# Minibinder edits against an alphaproteobacterial response regulator

The binder covers a largely nonpolar surface of a response regulator transcription factor from Alphaproteobacteria: one helix face, with an aspartate at its end, and a neighbouring loop bearing proline, phenylalanine and leucine. All structures and binding outcomes here are computed, and none comes from an assay.

Target sequence: MPGHHQRVLIVDDDKAVREALEFALRLQGFCVRVYSGGQELLAGGDLDTAGCVIVDDRMPDMDGLELIDQLRRRAIPVPAILMTSHVTDRLQAQAAVAGVQVVLEKPFLENALAASIQTILGAPDCLPGT

The starting 80-residue binder, our first working design: SSSYYELLELFAKGGGGYLYFAQELYEEGLQDKLSILSDEELNTLKDLVREADKIEDKEEKIEKFREARDYVKERVKANQ

Backbone model:
Amino acid sequence: MPGHHQRVLIVDDDKAVREALEFALRLQGFCVRVYSGGQELLAGGDLDTAGCVIVDDRMPDMDGLELIDQLRRRAIPVPAILMTSHVTDRLQAQAAVAGVQVVLEKPFLENALAASIQTILGAPDCLPGT
Amino acid sequence: SSSYYELLELFAKGGGGYLYFAQELYEEGLQDKLSILSDEELNTLKDLVREADKIEDKEEKIEKFREARDYVKERVKANQ
């Protein structure tokens, strides 16, 4: 099996959200990379080691569901978590059709995000230097 | 200081409320200024965020975390 898929990729155009998630999840032991938009993620070299992608619903360059569609068109089956400021029945239905693992509402006031990542990846085991 | 690392441990092992508090600090550019707080100030902050994390009502929890963020903001300003 090539490489261990442990990296959490976070895509959000809000710098404070990106940096807070990176900070907190790294303290919890996850290997984390952050991106300011969908194009930056798609251009990066981290998709082959990605164990999970966490994508904001609305971003200036492309919406989160479009980013997930682009990943699937590239035959990248990485599990996805969608983040949004406002959950609606329509968004939940669209996310389910897209195969999103879970839709989570910001702000994250409980441990739903970390719990969802652990369900996908198992216990965090990021080694120093990654 | 030891109080600073105890606060970091709350971020690592606490619930999602500590993630929201980190977001509030990053919004104000305060995230890299926690280390200039005294041990006493860091202990006060630790108590504020623990109190906030126990609140069940979402709006009250948010306001309590904002109180903790404002405490950091005021103490950082006082120490500069």
């Amino acid at each position: 099996m090539p490489g261990h898929h442990q990296r959490v990729l976070i895509v959000d155009d809000d710098k404070a959200v990106r940096e807070a998630l990176e900070f907190a999840l790294r303290l919890q032991g996850f290997c984390v990379r952050v991106y300011s938009g969908g194009q930056e993620l798609l251009a990066g070299g981290d998709l082959d080691t990605a164990g999970c992608v966490i994508v904001d619903d609305r971003m200036p360059d492309m919406d989160g569901l479009e980013l997930i569609d682009q990943l699937r068109r590239r035959a990248i089956p990485v599990p996805a978590i969608l983040m949004t400021s406002h959950v609606t029945d329509r968004l939940q239905a669209q996310a389910a059709v897209a195969g999103v693992q879970v839709v989570l509402e910001k702000p994250f006031l409980e441990n739903a995000l970390a719990a969802s990542i652990q369900t996908i990846l198992g216990a965090p085991d990021c080694l120093p230097g990654t | 200081s030891s109080s600073y690392y105890e606060l970091l441990e709350l971020f690592a092992k606490g619930g999602g409320g500590y993630l929201y508090f980190a977001q509030e600090l990053y919004e104000e550019g305060l995230q890299d200024k926690l280390s200039i707080l005294s041990d006493e100030e860091l202990n006060t902050l630790k108590d504020l965020v623990r109190e906030a994390d126990k609140i069940e009502d979402k709006e009250e929890k948010i306001e309590k975390f904002r109180e903790a963020r404002d405490y950091v903001k005021e103490r950082v300003k006082a120490n500069q």

## Mutant 1: Ala12→Arg and Gln23→Glu

With Ala12→Arg and Gln23→Glu, the binder is predicted to outperform the working design. Binder position 12, in helix 1, still touches target Leu27, and position 23, in helix 2, still touches target Val17. Binder Lys61 stops resting on target Leu109. These contacts don't explain the gain, and neither edit can claim it alone. Both carry forward.

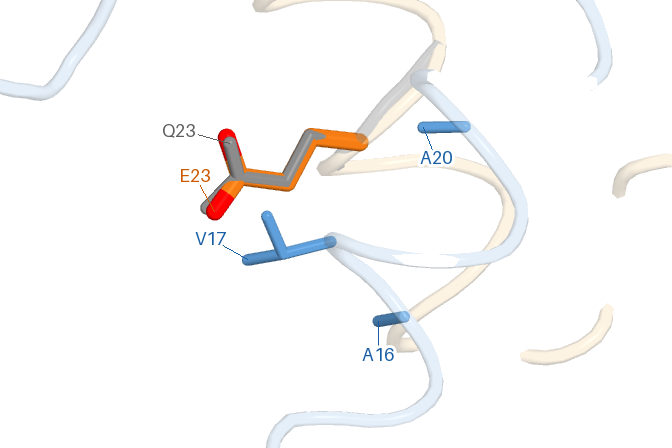
Gln23→Glu near target Ala16, Val17 and Ala20, with the old side chain gray, the new one orange and target residues blue. In every panel, a dashed line is a polar contact in that particular model; the text goes by what most predictions agree on, which may be fewer bonds.

## Mutant 2: Tyr26→Ser

The predicted outcome for Tyr26→Ser is a large loss against the working design. Binder Tyr26, in helix 2, covers target Ala16, Glu19, Ala20 and Phe23. Serine is probably too small to replace that ring, and the mutant has no reliable docked position.

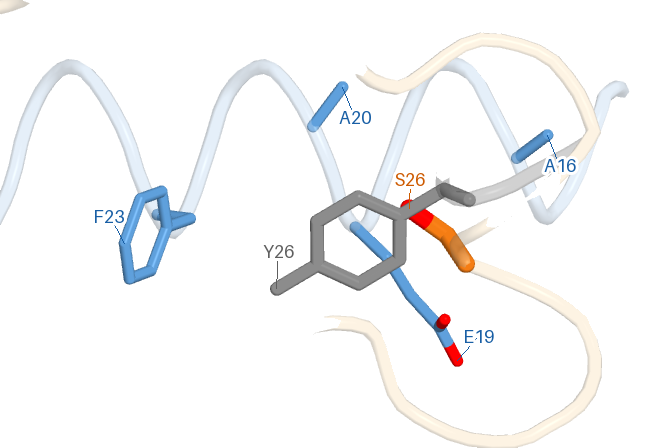
Tyr26→Ser beside target Ala16, Glu19, Ala20 and Phe23.

## Mutant 3: Ala22→Gln

For Ala22→Gln, the call is much weaker predicted binding. Binder Ala22, in helix 2, sits against target Phe23, whereas the glutamine version cannot be placed with confidence. Burying a polar amide on this greasy patch may be costly.

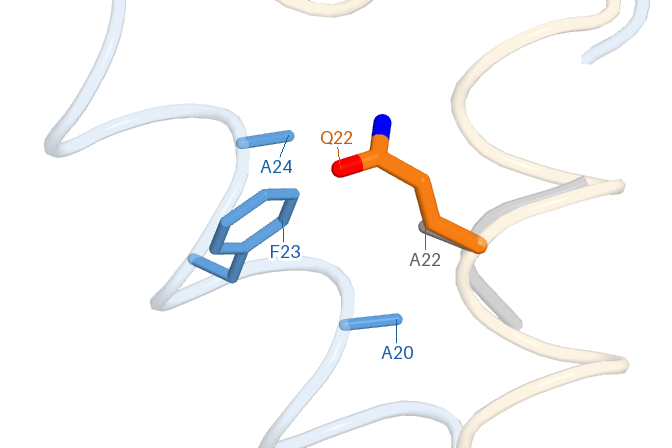
Ala22→Gln overlaid on the earlier pose, near target Ala20, Phe23 and Ala24.

## Mutant 4: Gly16→Lys and Glu23→Phe

Carrying Gly16→Lys and Glu23→Phe, the binder falls far below the working design in predicted binding. Binder Gly16, in a loop, makes a backbone hydrogen bond with target Glu110, and binder Glu23 touches target Val17. No convincing complex emerges, and either larger side chain could be responsible.

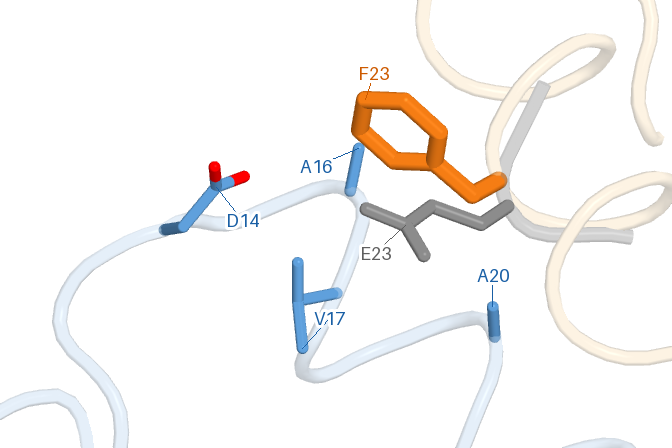
Glu23→Phe overlaid on the earlier pose, near target Asp14, Ala16, Val17 and Ala20.

## Mutant 5: Tyr20→Trp

Tyr20→Trp comes out as a large predicted loss. Binder Tyr20, in helix 2, lies across target Pro107 and Leu109, but with tryptophan the binding arrangement is uncertain. The larger double ring may fit this loop poorly.

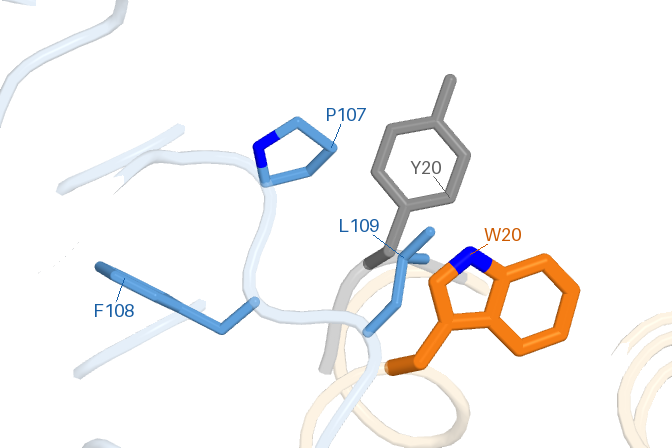
Tyr20→Trp beside target Pro107, Phe108 and Leu109.

## Mutant 6: Gly16→Ser

With Gly16→Ser, modelled binding is sharply weakened. The binder no longer docks reliably, so the backbone bond to target Glu110 cannot be assessed. Glycine allows tight approaches and unusual backbone angles, which this version of the loop may need.

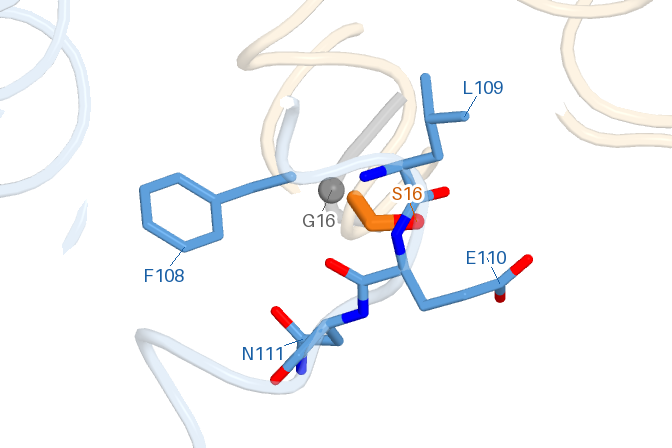
Gly16→Ser overlaid on the earlier pose, near target Phe108, Leu109, Glu110 and Asn111.

## Mutant 7: Arg12→Asn and Lys58→Arg

The binder with Arg12→Asn and Lys58→Arg is predicted to underperform the working design badly. Binder Arg12 rests on target Leu27, and binder Lys58, in helix 5, on target Leu109. Asparagine shortens one side chain and arginine broadens the other's tip, but without a dependable complex their effects can't be separated.

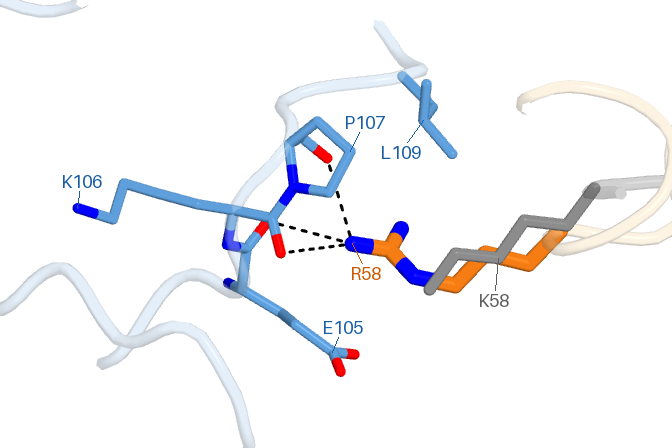
Lys58→Arg near target Glu105, Lys106, Pro107 and Leu109.

## Mutant 8: Glu27→Arg

The predicted outcome for Glu27→Arg is a large gain. Binder Glu27, in helix 2, holds a negative charge near target Asp14. Arginine forms a salt bridge there and keeps the contact with target Ala16, so trading repulsion for attraction probably helps.

Binder Lys61 regains its packing against target Leu109. Binder Glu23 now touches target Ala16, though it also nears the like-charged Asp14. Arg27 joins the working design.

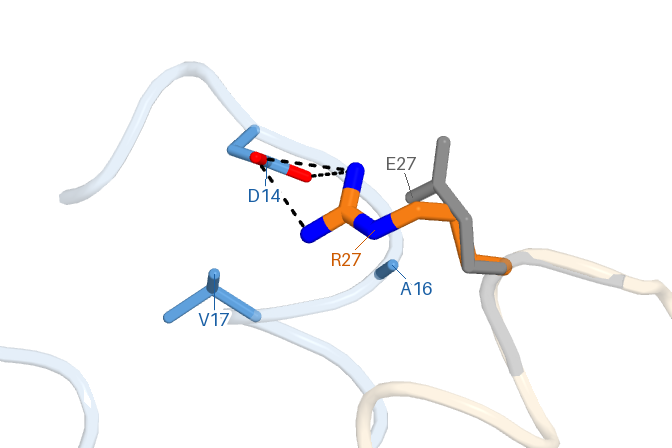
Glu27→Arg beside target Asp14, Ala16 and Val17.

## Mutant 9: Tyr20→Met

For Tyr20→Met, the call is weaker predicted binding. Methionine still reaches target Pro107 and Leu109, but binder Lys61 loses a salt bridge with target Glu110. Since tryptophan also fares poorly, this site seems to prefer tyrosine's size and flat shape over nonpolar bulk in general.

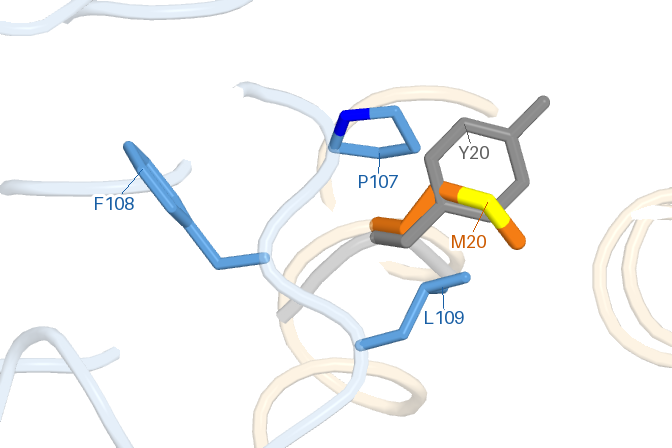
Tyr20→Met beside target Pro107, Phe108 and Leu109.

## Mutant 10: Ala22→Ile

With Ala22→Ile, the binder is expected to outperform the working design. Alanine by now only grazes target Ala20 and Phe23, while isoleucine nestles against both, plausibly filling space without glutamine's polarity.

Binder Leu19 gains target Ala24, binder Phe65 gains target Leu109, and binder Tyr20 forms a backbone hydrogen bond with target Phe108. In exchange, binder Leu8 and Phe11 loosen from target Phe23, and binder Gly17 loses its backbone bond to target Leu109. Ile22 is kept.

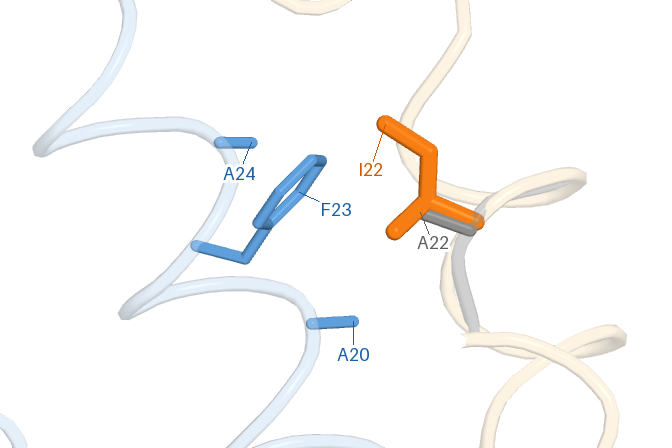
Ala22→Ile beside target Ala20, Phe23 and Ala24.

## Mutant 11: Gly16→Ser and Ile22→Phe

Together, Gly16→Ser and Ile22→Phe are a predicted wash. Where binder Gly16 now only skims the target, serine hydrogen-bonds to the backbone of target Glu110, Leu113 and Ala114, and bonds to target Asn111 through its own backbone. Binder Phe22 keeps isoleucine's partners and adds target Ala24.

The extra contacts bring no clear benefit, so neither edit is kept. Compared with mutant 6, serine's effect appears to depend on the surrounding design.

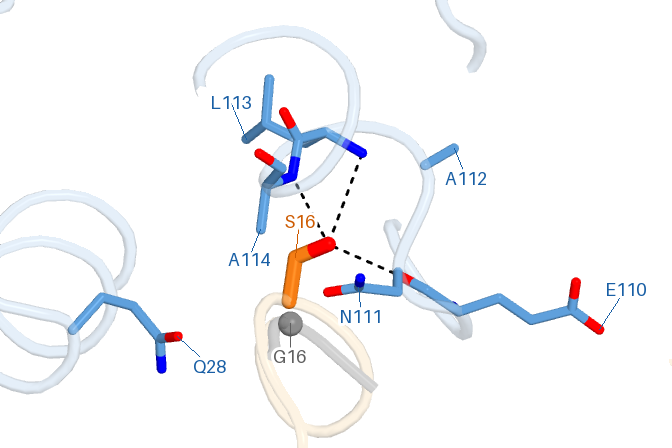
Gly16→Ser near target Glu110, Asn111, Leu113 and Ala114.

## Mutant 12: Ile22→Pro and Lys61→Glu

For Ile22→Pro with Lys61→Glu, predicted binding is greatly weakened. Binder Ile22 meets target Ala20 and Phe23, while binder Lys61, in helix 5, lies along target Leu109 and hydrogen-bonds to its backbone. The mutant finds no trustworthy placement. Proline could distort helix 2, and glutamate cannot donate lysine's hydrogen bond, so either might be to blame.

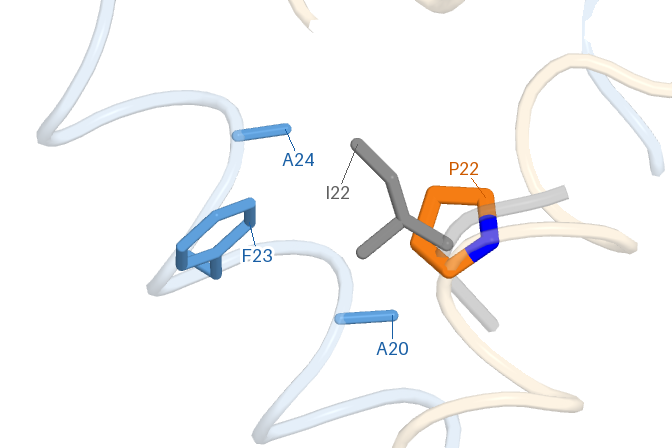
Ile22→Pro beside target Ala20, Phe23 and Ala24.

## Mutant 13: Glu23→Tyr

Carrying Glu23→Tyr, the binder roughly matches the working design in predicted binding. Tyrosine keeps the contacts with target Ala16 and Val17 and removes a negative charge near target Asp14. However, binder Arg27 loses both its salt bridge to that aspartate and its contact with target Ala16. The effects may cancel, and Glu23 stays.

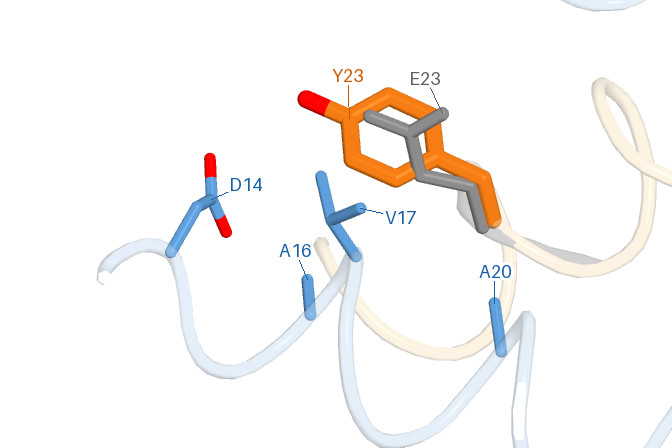
Glu23→Tyr beside target Asp14, Ala16, Val17 and Ala20.

## Mutant 14: Phe11→His and Tyr26→Phe

The predicted outcome for Phe11→His with Tyr26→Phe is a large loss. Binder Phe11, in helix 1, brushes target Phe23 and Leu27, while histidine makes no consistent contact. Binder Phe26 retains tyrosine's partners, but binder Tyr20 loses its backbone bond to target Phe108. The cost could come from the more polar histidine, the missing hydroxyl or both.

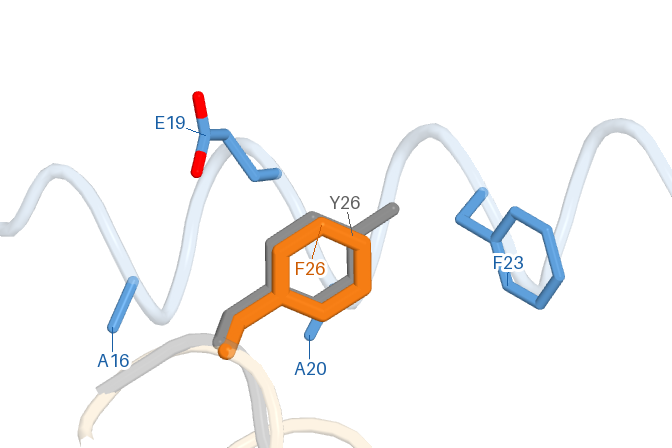
Tyr26→Phe beside target Ala16, Glu19, Ala20 and Phe23.

## Mutant 15: Phe11→Met

For Phe11→Met, the call is weaker modelled binding. Both side chains touch target Phe23 and Leu27 only lightly, so direct contacts explain little. Binder Ile62 loses target Pro107, hinting that the phenylalanine ring helps position the binder's helices.

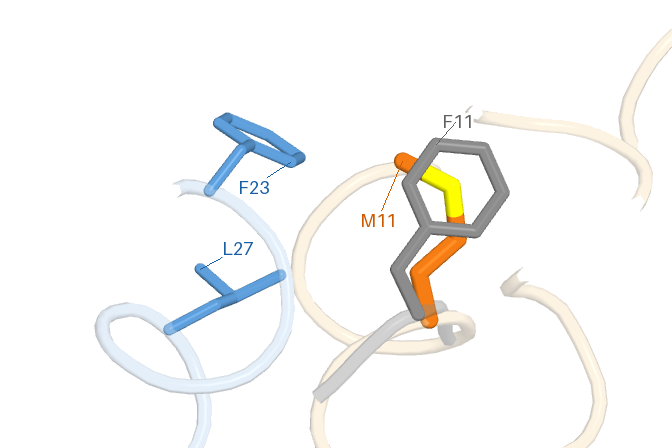
Phe11→Met near target Phe23 and Leu27.

## Mutant 16: Leu19→Ile and Gln31→Met

With Leu19→Ile and Gln31→Met, the binder is predicted to outperform the working design. Binder Ile19, in helix 2, keeps leucine's contacts with target Leu21, Ala24 and Phe108. Binder Gln31, in helix 3, has no lasting partner, whereas methionine reaches target Phe23, and binder Leu8 returns to that ring too. Better burial of the ring is a plausible reason, though neither edit is tested alone. Both are kept.

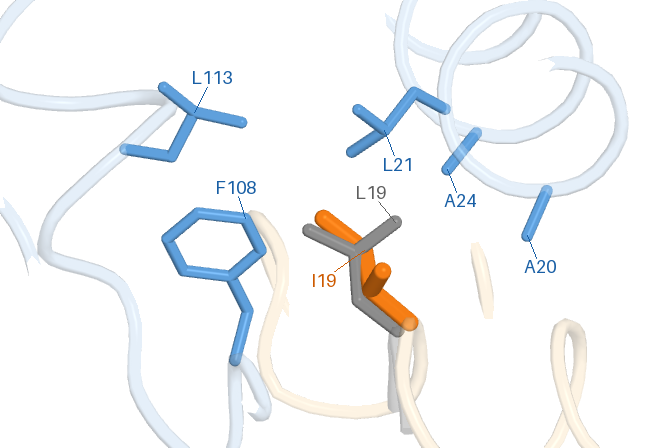
Leu19→Ile near target Ala20, Leu21, Ala24, Phe108 and Leu113.

## What this target wants from a binder

The best design overall is mutant 16, combining Ala12→Arg, Leu19→Ile, Ala22→Ile, Gln23→Glu, Glu27→Arg and Gln31→Met. Its predicted binding is far better than the start's, with a confidently modelled interface.

Final sequence: SSSYYELLELFRKGGGGYIYFIEELYREGLMDKLSILSDEELNTLKDLVREADKIEDKEEKIEKFREARDYVKERVKANQ

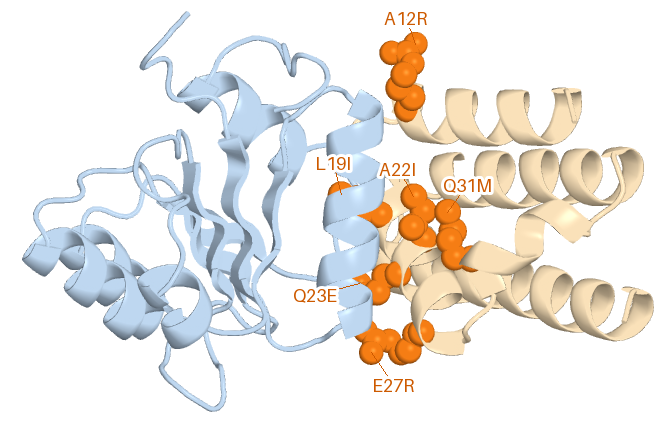
The final complex, with the target pale blue, the binder pale orange and side chains that differ from the start shown as orange spheres.

The predictions favor nonpolar cover around target Phe23, supplied by binder Leu8, Ile22, Tyr26 and Met31, with binder Ile19 against target Leu21, Ala24 and Phe108. They favor arginine at binder position 27, facing target Asp14, while position 23 accepts glutamate or tyrosine.

Along the target's Pro107–Glu110 loop, tyrosine is the best residue tried at binder position 20. Binder Lys58, Lys61, Ile62 and Phe65 surround target Leu109, and Lys61 also pairs with target Glu110.

In the binder, the predictions argue against glutamate at 27, serine at 26, glutamine at 22, tryptophan or methionine at 20, and replacing Phe11. Changes at Gly16 look risky and context-dependent, and proline at 22 and glutamate at 61 are suspect, though only tested together.